# Mutations in a minibinder against an ABC transporter ATPase

The binder covers a surface of helices, strands and loops where aromatic and aliphatic side chains lie among charged ones. The target is an ABC transporter ATPase from a Crocinitomicaceae bacterium, possibly a single domain of it, and the binder is a helical protein of 74 residues. None of these binders has been made or assayed; all structures and effects on binding are predictions.

Target sequence: MESDQIIWQQDADLCAENWSAMSDDSRTWVYFANRALSHQEAQGFLEGLEGFLAGWEAHGKRLEASWRLCGNRLLFIAVNESNAPATGCSIDTSVAYLRKCTNGWENPVDWFDRQSNLYKVGEKWCEASNSDFWALRKSHRISDETEVVNVVHQKMESCRRKVVIPFAMSWHAEMW

Starting binder: NDDDELIEYALEILQYLLEEYEFDRRYGGGNSRRERDAREIMQHVMERIQEKLRRNGVPPDPELEELMEEIRRQ

Predicted structure:
Amino acid sequence: MESDQIIWQQDADLCAENWSAMSDDSRTWVYFANRALSHQEAQGFLEGLEGFLAGWEAHGKRLEASWRLCGNRLLFIAVNESNAPATGCSIDTSVAYLRKCTNGWENPVDWFDRQSNLYKVGEKWCEASNSDFWALRKSHRISDETEVVNVVHQKMESCRRKVVIPFAMSWHAEMW
Amino acid sequence: NDDDELIEYALEILQYLLEEYEFDRRYGGGNSRRERDAREIMQHVMERIQEKLRRNGVPPDPELEELMEEIRRQ
């Protein structure tokens, strides 16, 4: 019986206090972890993230930043650039933070996993590489109604939406 | 109108994939597998979109052609 990795924390959906107030033209980034965080891990991660964002600057000006964490695995970062836009250097700093912030953990997290596809079978979440997901679709093991996690988000408006959607409504339908 | 909708759909998806590929190149820490996989996805999806445009008789769109040419250069 295998249950050594948490794939998706059903019903976990947390955000910063200012998330709902971020402007629709905020700049956004989406990060997808190689596993879901436990609820305890998420609490510690978010405390650290809040601390990082509070000091996050470009050209000596504080960035107006926010976050949303879905399923304890899909992370959104947003910046309202009205007063201070993010720069390449400030983005580098945030990536460096995410790359190393869990290094002290027993099981560190890689926030840059773009190859995992999450889908639901009954009440159980499963994951597959891109190639395995393709095979599952071709053999009809993934249907149009299969729930998947949508990781494609280009605008703040999309980052606010529900991320668990049917396969047919996701960009996955173009891939597979 | 249907042509315009399909063009806008194509632009949205392909621009997203190109941005993800460029992110992986810049921040992937030299992980050539992650970068290679992102490129393969981008090329594959572009091919599927081109076929859909062809099947629907959609005339060339300059912005989309430029984006697809940029993707081909990757």

Each candidate adds mutations to the incumbent, the best binder so far, and is compared with it. The starting binder is the first incumbent.

## E to N at position 19, F to A at position 23, R to A at position 34

This candidate scores below the incumbent and has no reliable pose. In the incumbent, E19 on helix 1 only grazes target Q154, F23 rests against target Y31, V95 and F112, and R34 on helix 2 pairs with target D110 and hydrogen-bonds to the F112 backbone. Losing the F23 ring is a plausible cost, though the mutations cannot be separated.

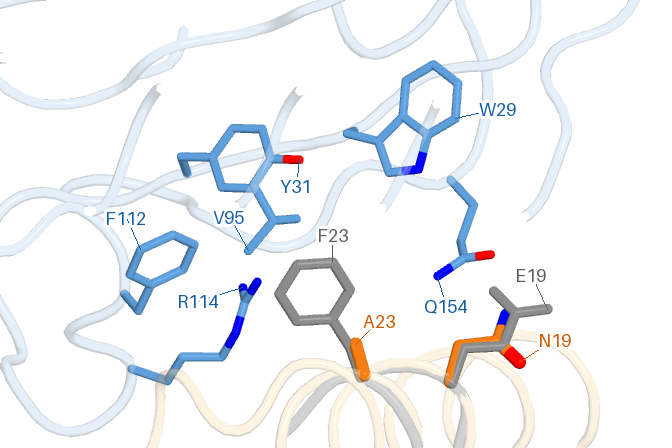
F to A at position 23 and E to N at position 19, laid onto the incumbent's pose, with old side chains gray, new ones orange and target residues, including Y31, V95, F112 and Q154, blue. These views use one predicted model apiece and draw its polar contacts as dashes; the text follows the consensus of the predictions, so the two can differ.

## F to L at position 23, Y to W at position 27, H to F at position 44

The result is a poorer predicted binder whose placement is uncertain. Binder Y27 on helix 1 packs against target D92 and V95 and hydrogen-bonds to D92, while H44 on helix 2 touches target M175. Tryptophan lacks tyrosine's hydroxyl and leucine lacks phenylalanine's flat face, so either may fit less well.

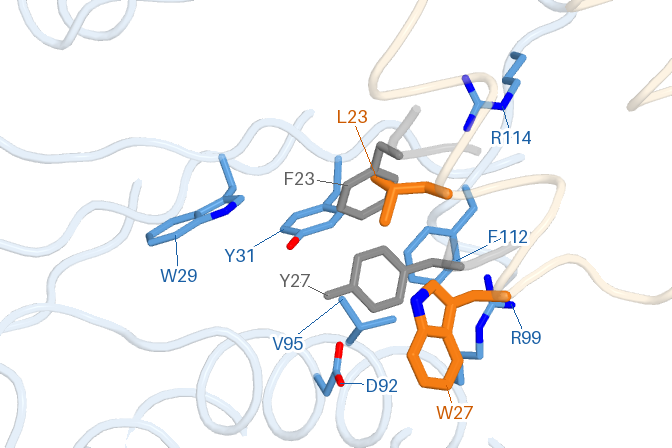
Y to W at position 27 and F to L at position 23, near target Y31, D92, V95 and F112.

## E to Q at position 20, F to K at position 23, R to A at position 34

These mutations are expected to reduce affinity, and no dependable pose emerges. They remove the charges that pair binder E20 with target R114 and binder R34 with target D110. Lysine also brings a charge to the hydrophobic site of F23, a likely mismatch.

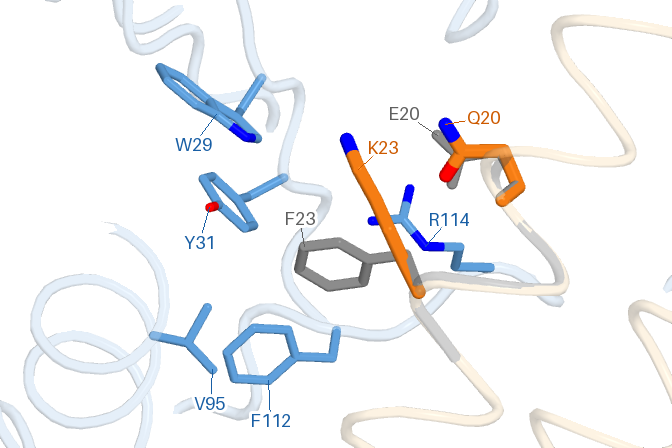
F to K at position 23 and E to Q at position 20, laid onto the incumbent's pose near target Y31, F112 and R114.

## Y to I at position 27, R to F at position 34

The pair scores below the incumbent, with the binder's position unresolved. Isoleucine cannot reproduce the side-chain hydrogen bond from Y27 to target D92, and phenylalanine puts a bulky nonpolar ring where arginine meets target D110. Either could contribute.

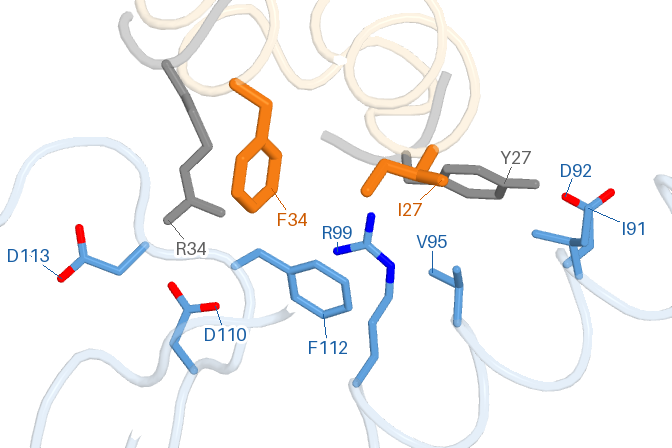
Y to I at position 27 and R to F at position 34, near target D92, V95, D110 and F112.

## Y to R at position 16, E to G at position 19, R to F at position 34

Affinity is expected to fall, and the complex cannot be modelled with confidence. Arginine replaces a helix 1 ring that lies against target V152 and Q154, and glycine tends to destabilize helices. Both are possible causes, as is the change at position 34.

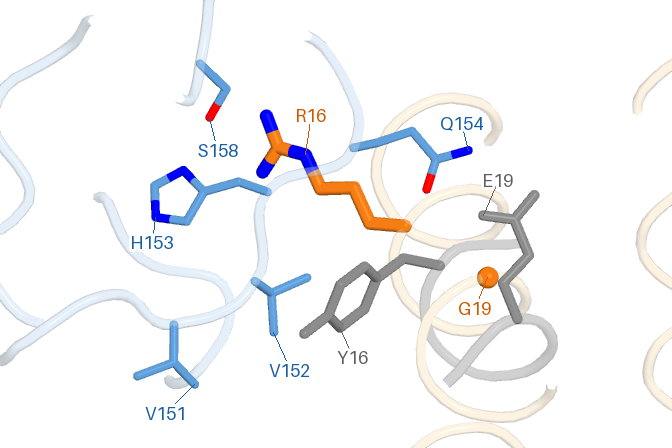
Y to R at position 16 and E to G at position 19, near target V152 and Q154.

## L to F at position 17, R to A at position 34

This candidate is a far better predicted binder and becomes the incumbent. L17 on helix 1 has no lasting contact with the target, whereas F17 reaches target V152 and W171, probably burying more hydrophobic surface. A34 gives up the bonds to target D110 and F112, so those are dispensable here. Whether alanine itself helps is unresolved.

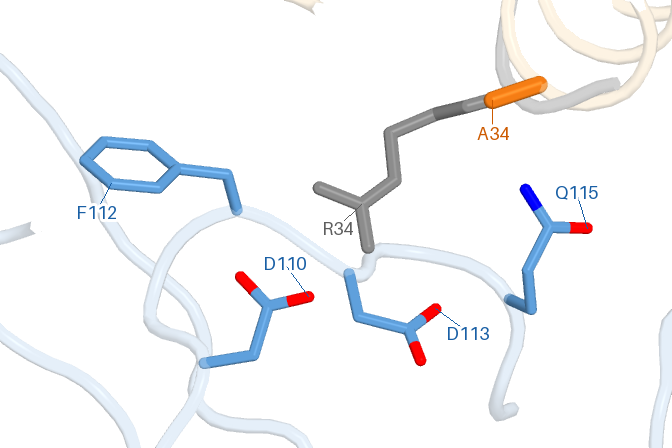
R to A at position 34, near target D110 and F112.

## E to Q at position 20

On its own, this mutation is expected to enhance affinity, and it is carried forward. In the current incumbent, E20 no longer pairs with target R114 and only brushes target V30. Q20 hydrogen-bonds to R114, binder D24 gains a salt bridge to the same arginine, and binder E19 settles against target Q154. A neutral amide may let D24 approach R114 without a competing negative charge one helical turn away.

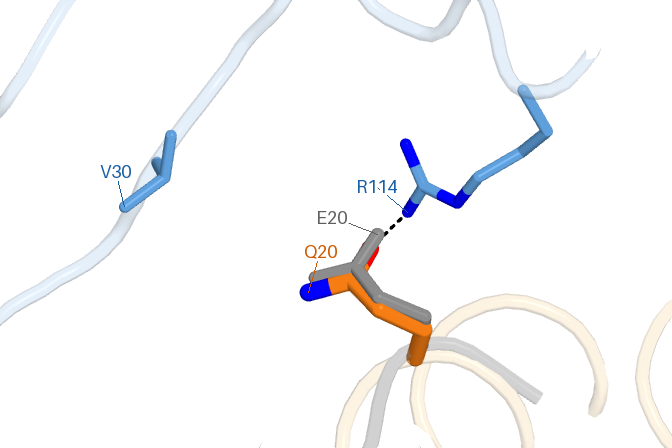
E to Q at position 20, near target V30 and R114.

## G to F at position 28, D to E at position 37, V to L at position 45

The combination scores above the incumbent and replaces it. G28 hardly meets target R99, while F28 lies against target F112. On helix 2, E37 hydrogen-bonds to target Q115, where the shorter aspartate has no steady partner. L45 extends valine's contact with target M175 to W171 and E174, and binder Y9 gains a hydrogen bond to the target S170 backbone. Longer side chains appear to close gaps, but none can be credited alone.

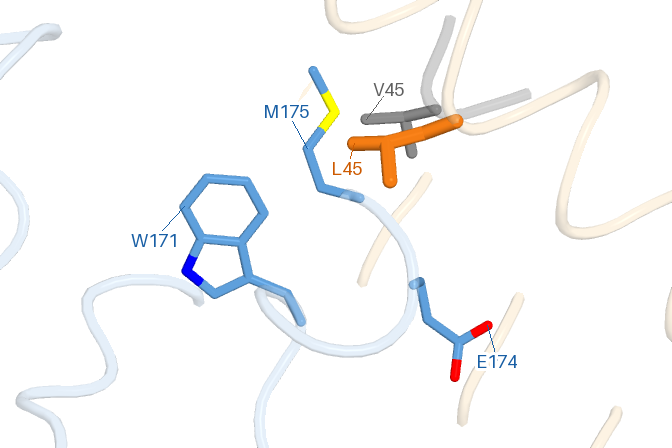
V to L at position 45, near target W171, E174 and M175.

## Y to S at position 9, F to R at position 23

This candidate is a poorer predicted binder. S9 on helix 1 loses tyrosine's hydrogen bonds to target S170 and E174 and its packing against E174. R23 still lies against target Y31 and F112 and bonds to the V30 backbone, but leaves V95. Binder Q20 also loses target R114. New contacts from binder F28 and R48 apparently do not compensate.

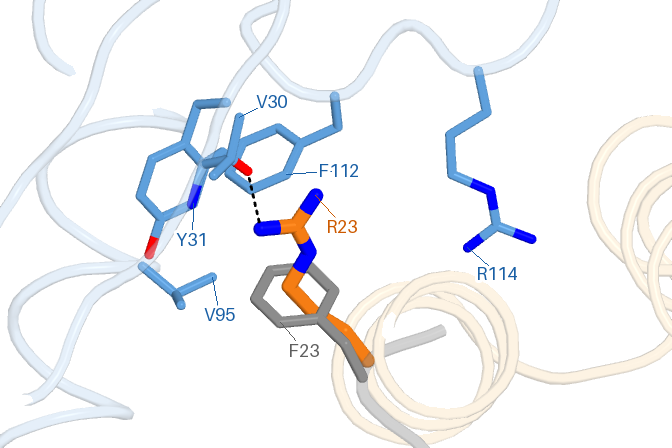
F to R at position 23, near target V30, Y31, V95 and F112.

## R to K at position 26, M to I at position 68

The candidate scores about level with the incumbent, which stays. K26 on helix 1 preserves arginine's salt bridge to target D92, suggesting that either positive side chain can serve. Position 68 on helix 3 has no lasting target contact before or after. Binder Y9 loses its bond to the target S170 backbone at no evident cost.

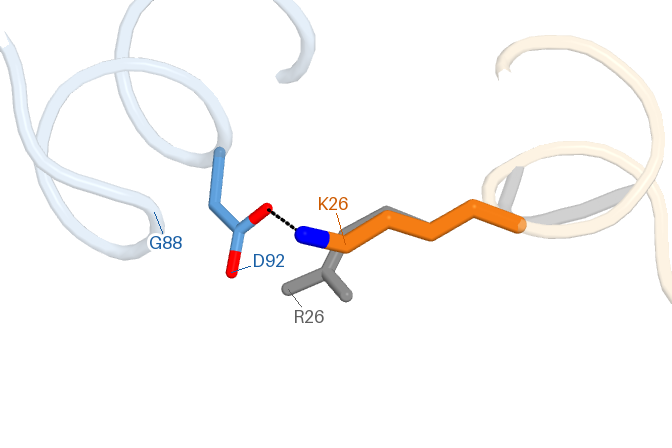
R to K at position 26, near target G88 and D92.

## E to D at position 19, F to L at position 23, F to Y at position 28

These mutations are expected to reduce affinity sharply. D19 keeps glutamate's hydrogen bond to target Q154, but L23 only skims target Y31, V95 and R114, and Y28 leaves target F112. Binder Y27 shifts from target D92 toward R99. Loosening of this aromatic cluster probably outweighs new bonds from binder Q20 and R26 to the target backbone.

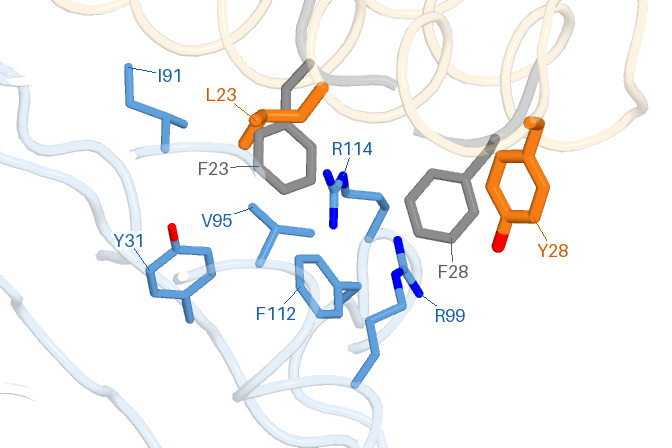
F to L at position 23 and F to Y at position 28, near target Y31, V95, R99 and F112.

## D to T at position 24, R to V at position 26

The pair scores far below the incumbent. T24 reduces the salt bridge with target R114 to a hydrogen bond, and V26 loses target D92 altogether. Charge pairing along helix 1 therefore seems important, although two β-branched residues may also strain the helix.

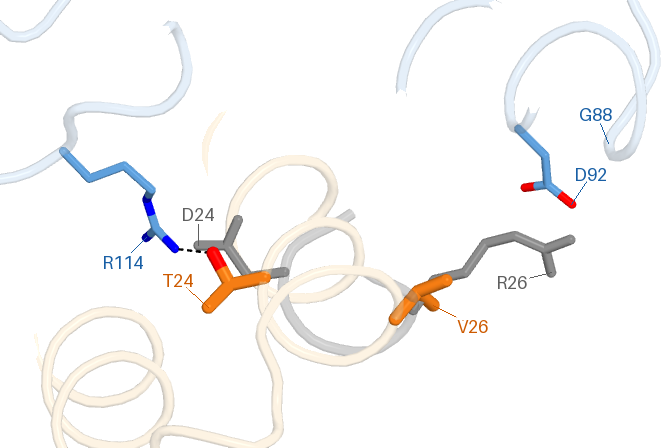
D to T at position 24 and R to V at position 26, near target D92 and R114.

## Y to H at position 9, L to R at position 45

A much poorer predicted binder results. H9 retains tyrosine's contacts with target E174 but not with S170. R45 lies against target W171, M175 and W176, placing a charge among hydrophobic side chains where it is probably costly to bury. Elsewhere, binder E37 loses target Q115, and binder E12 loses its bond to the target Q154 backbone.

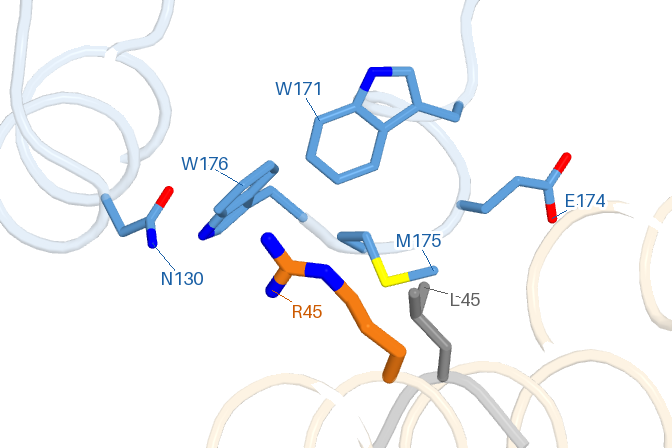
L to R at position 45, near target W171, M175 and W176.

## Q to E at position 20, R to K at position 26

This candidate scores below the incumbent. E20 forms a salt bridge with target R114 and K26 keeps the one with target D92, but binder Y16 loses its packing against target Q154 and binder Y27 its bond to the D92 backbone. Lysine is tolerated in the earlier candidate, and glutamine alone scores above glutamate, so position 20 is the likelier cause. An added salt bridge need not improve an interface.

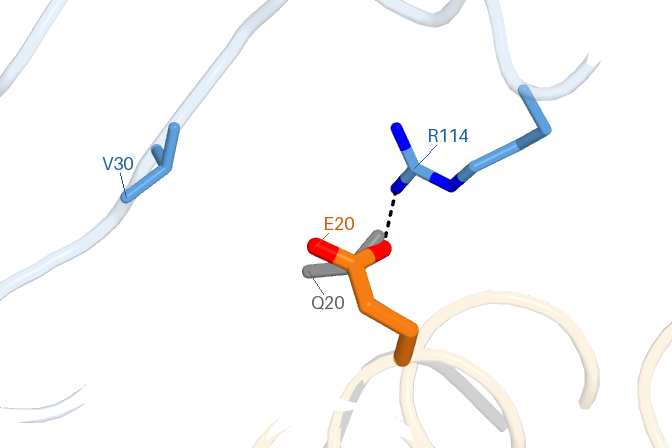
Q to E at position 20, near target V30 and R114.

## Y to I at position 9, K to H at position 52

Affinity is expected to drop steeply. In the incumbent, Y9 hydrogen-bonds to target E174, and K52 on helix 2 forms a salt bridge with it. I9 and H52 scarcely reach that residue. Isoleucine has no side-chain donor and histidine is short and mostly neutral, which probably leaves the carboxylate poorly matched.

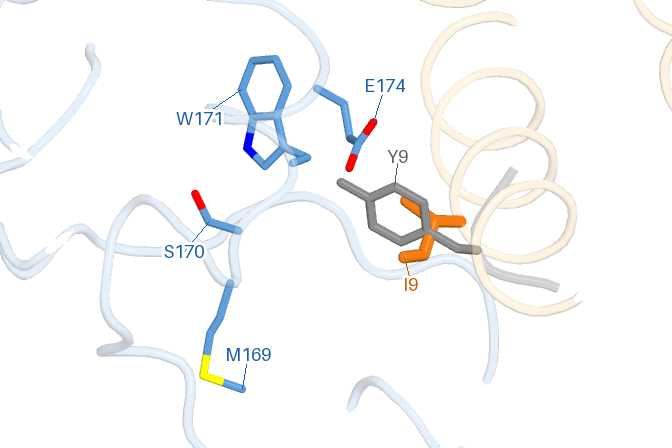
Y to I at position 9, near target S170 and E174.

## F to N at position 23, F to Y at position 28, E to Q at position 37

The candidate scores far below the incumbent. Small, polar N23 loses the packing against target Y31, V95 and F112. Y28 slips off F112, Q37 only grazes target Q115, and binder Y27 again trades target D92 for R99. That shift appears in both candidates carrying Y28, but both also lack F23, so its cause remains open.

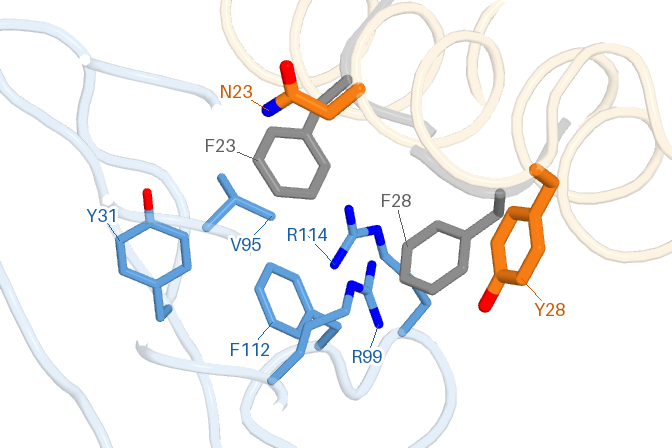
F to N at position 23 and F to Y at position 28, near target Y31, V95, R99 and F112.

## Q to F at position 15, F to Q at position 17, L to A at position 45

This is a much poorer predicted binder. F15 on helix 1 lies against target Q154, as glutamine does. Q17, however, loses target V152 and barely reaches W171, while A45 retains only target M175. Binder I41 also loses M175. Stripping hydrophobic cover from both helices around W171 is the likely cost.

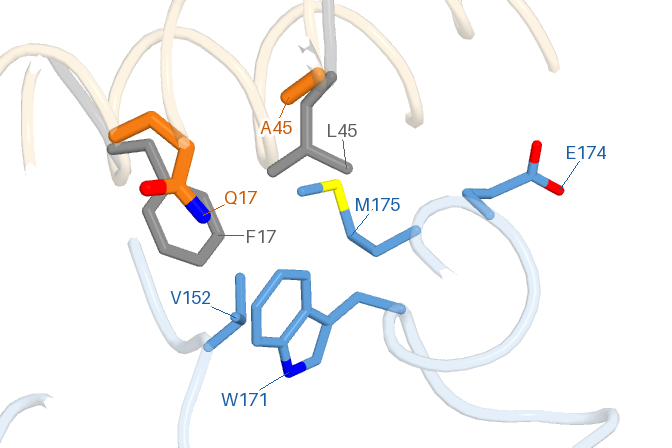
L to A at position 45 and F to Q at position 17, near target V152, W171 and M175.

## The final design

The best design carries F17, Q20, F28, A34, E37 and L45. It scores far above the starting binder, and its interface is predicted with confidence.

Final binder: NDDDELIEYALEILQYFLEQYEFDRRYFGGNSRAEREAREIMQHLMERIQEKLRRNGVPPDPELEELMEEIRRQ

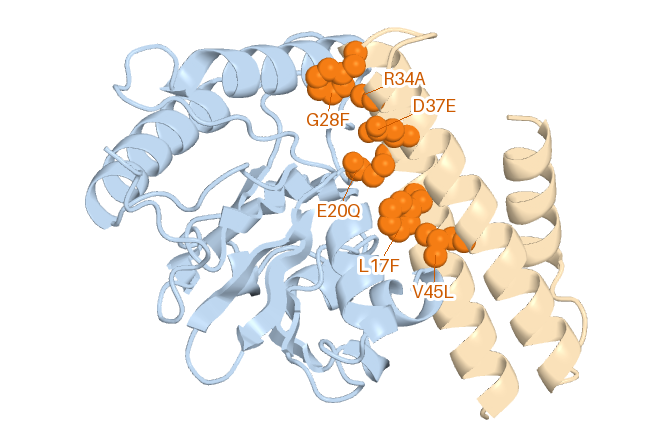
The final complex, with the target pale blue, the binder pale orange and side chains that differ from the start as orange spheres.

## What the predictions favor against this target

The predictions favor large nonpolar side chains on two patches. Binder F17 and L45 cover the one formed by target V152, W171 and M175, with Y16, I41 and H44 alongside. Binder F23, Y27 and F28 cover the one formed by target Y31, V95 and F112. Every candidate that replaces F23 scores lower, although each carries other mutations too.

Around these patches, the favored polar residues complement the target's charges: D24 beside a neutral Q20 for target R114, arginine or lysine at position 26 for target D92, and Y9 with K52 for target E174. E37 reaches target Q115, and alanine suffices at position 34.

The predictions argue against small, polar or charged replacements at binder positions 17, 23 and 45, tyrosine at 28, glutamate at 20, and loss of the partners for target D92, R114 and E174. Only the preference at position 20 is isolated by a single mutation; the others are inferred from combinations.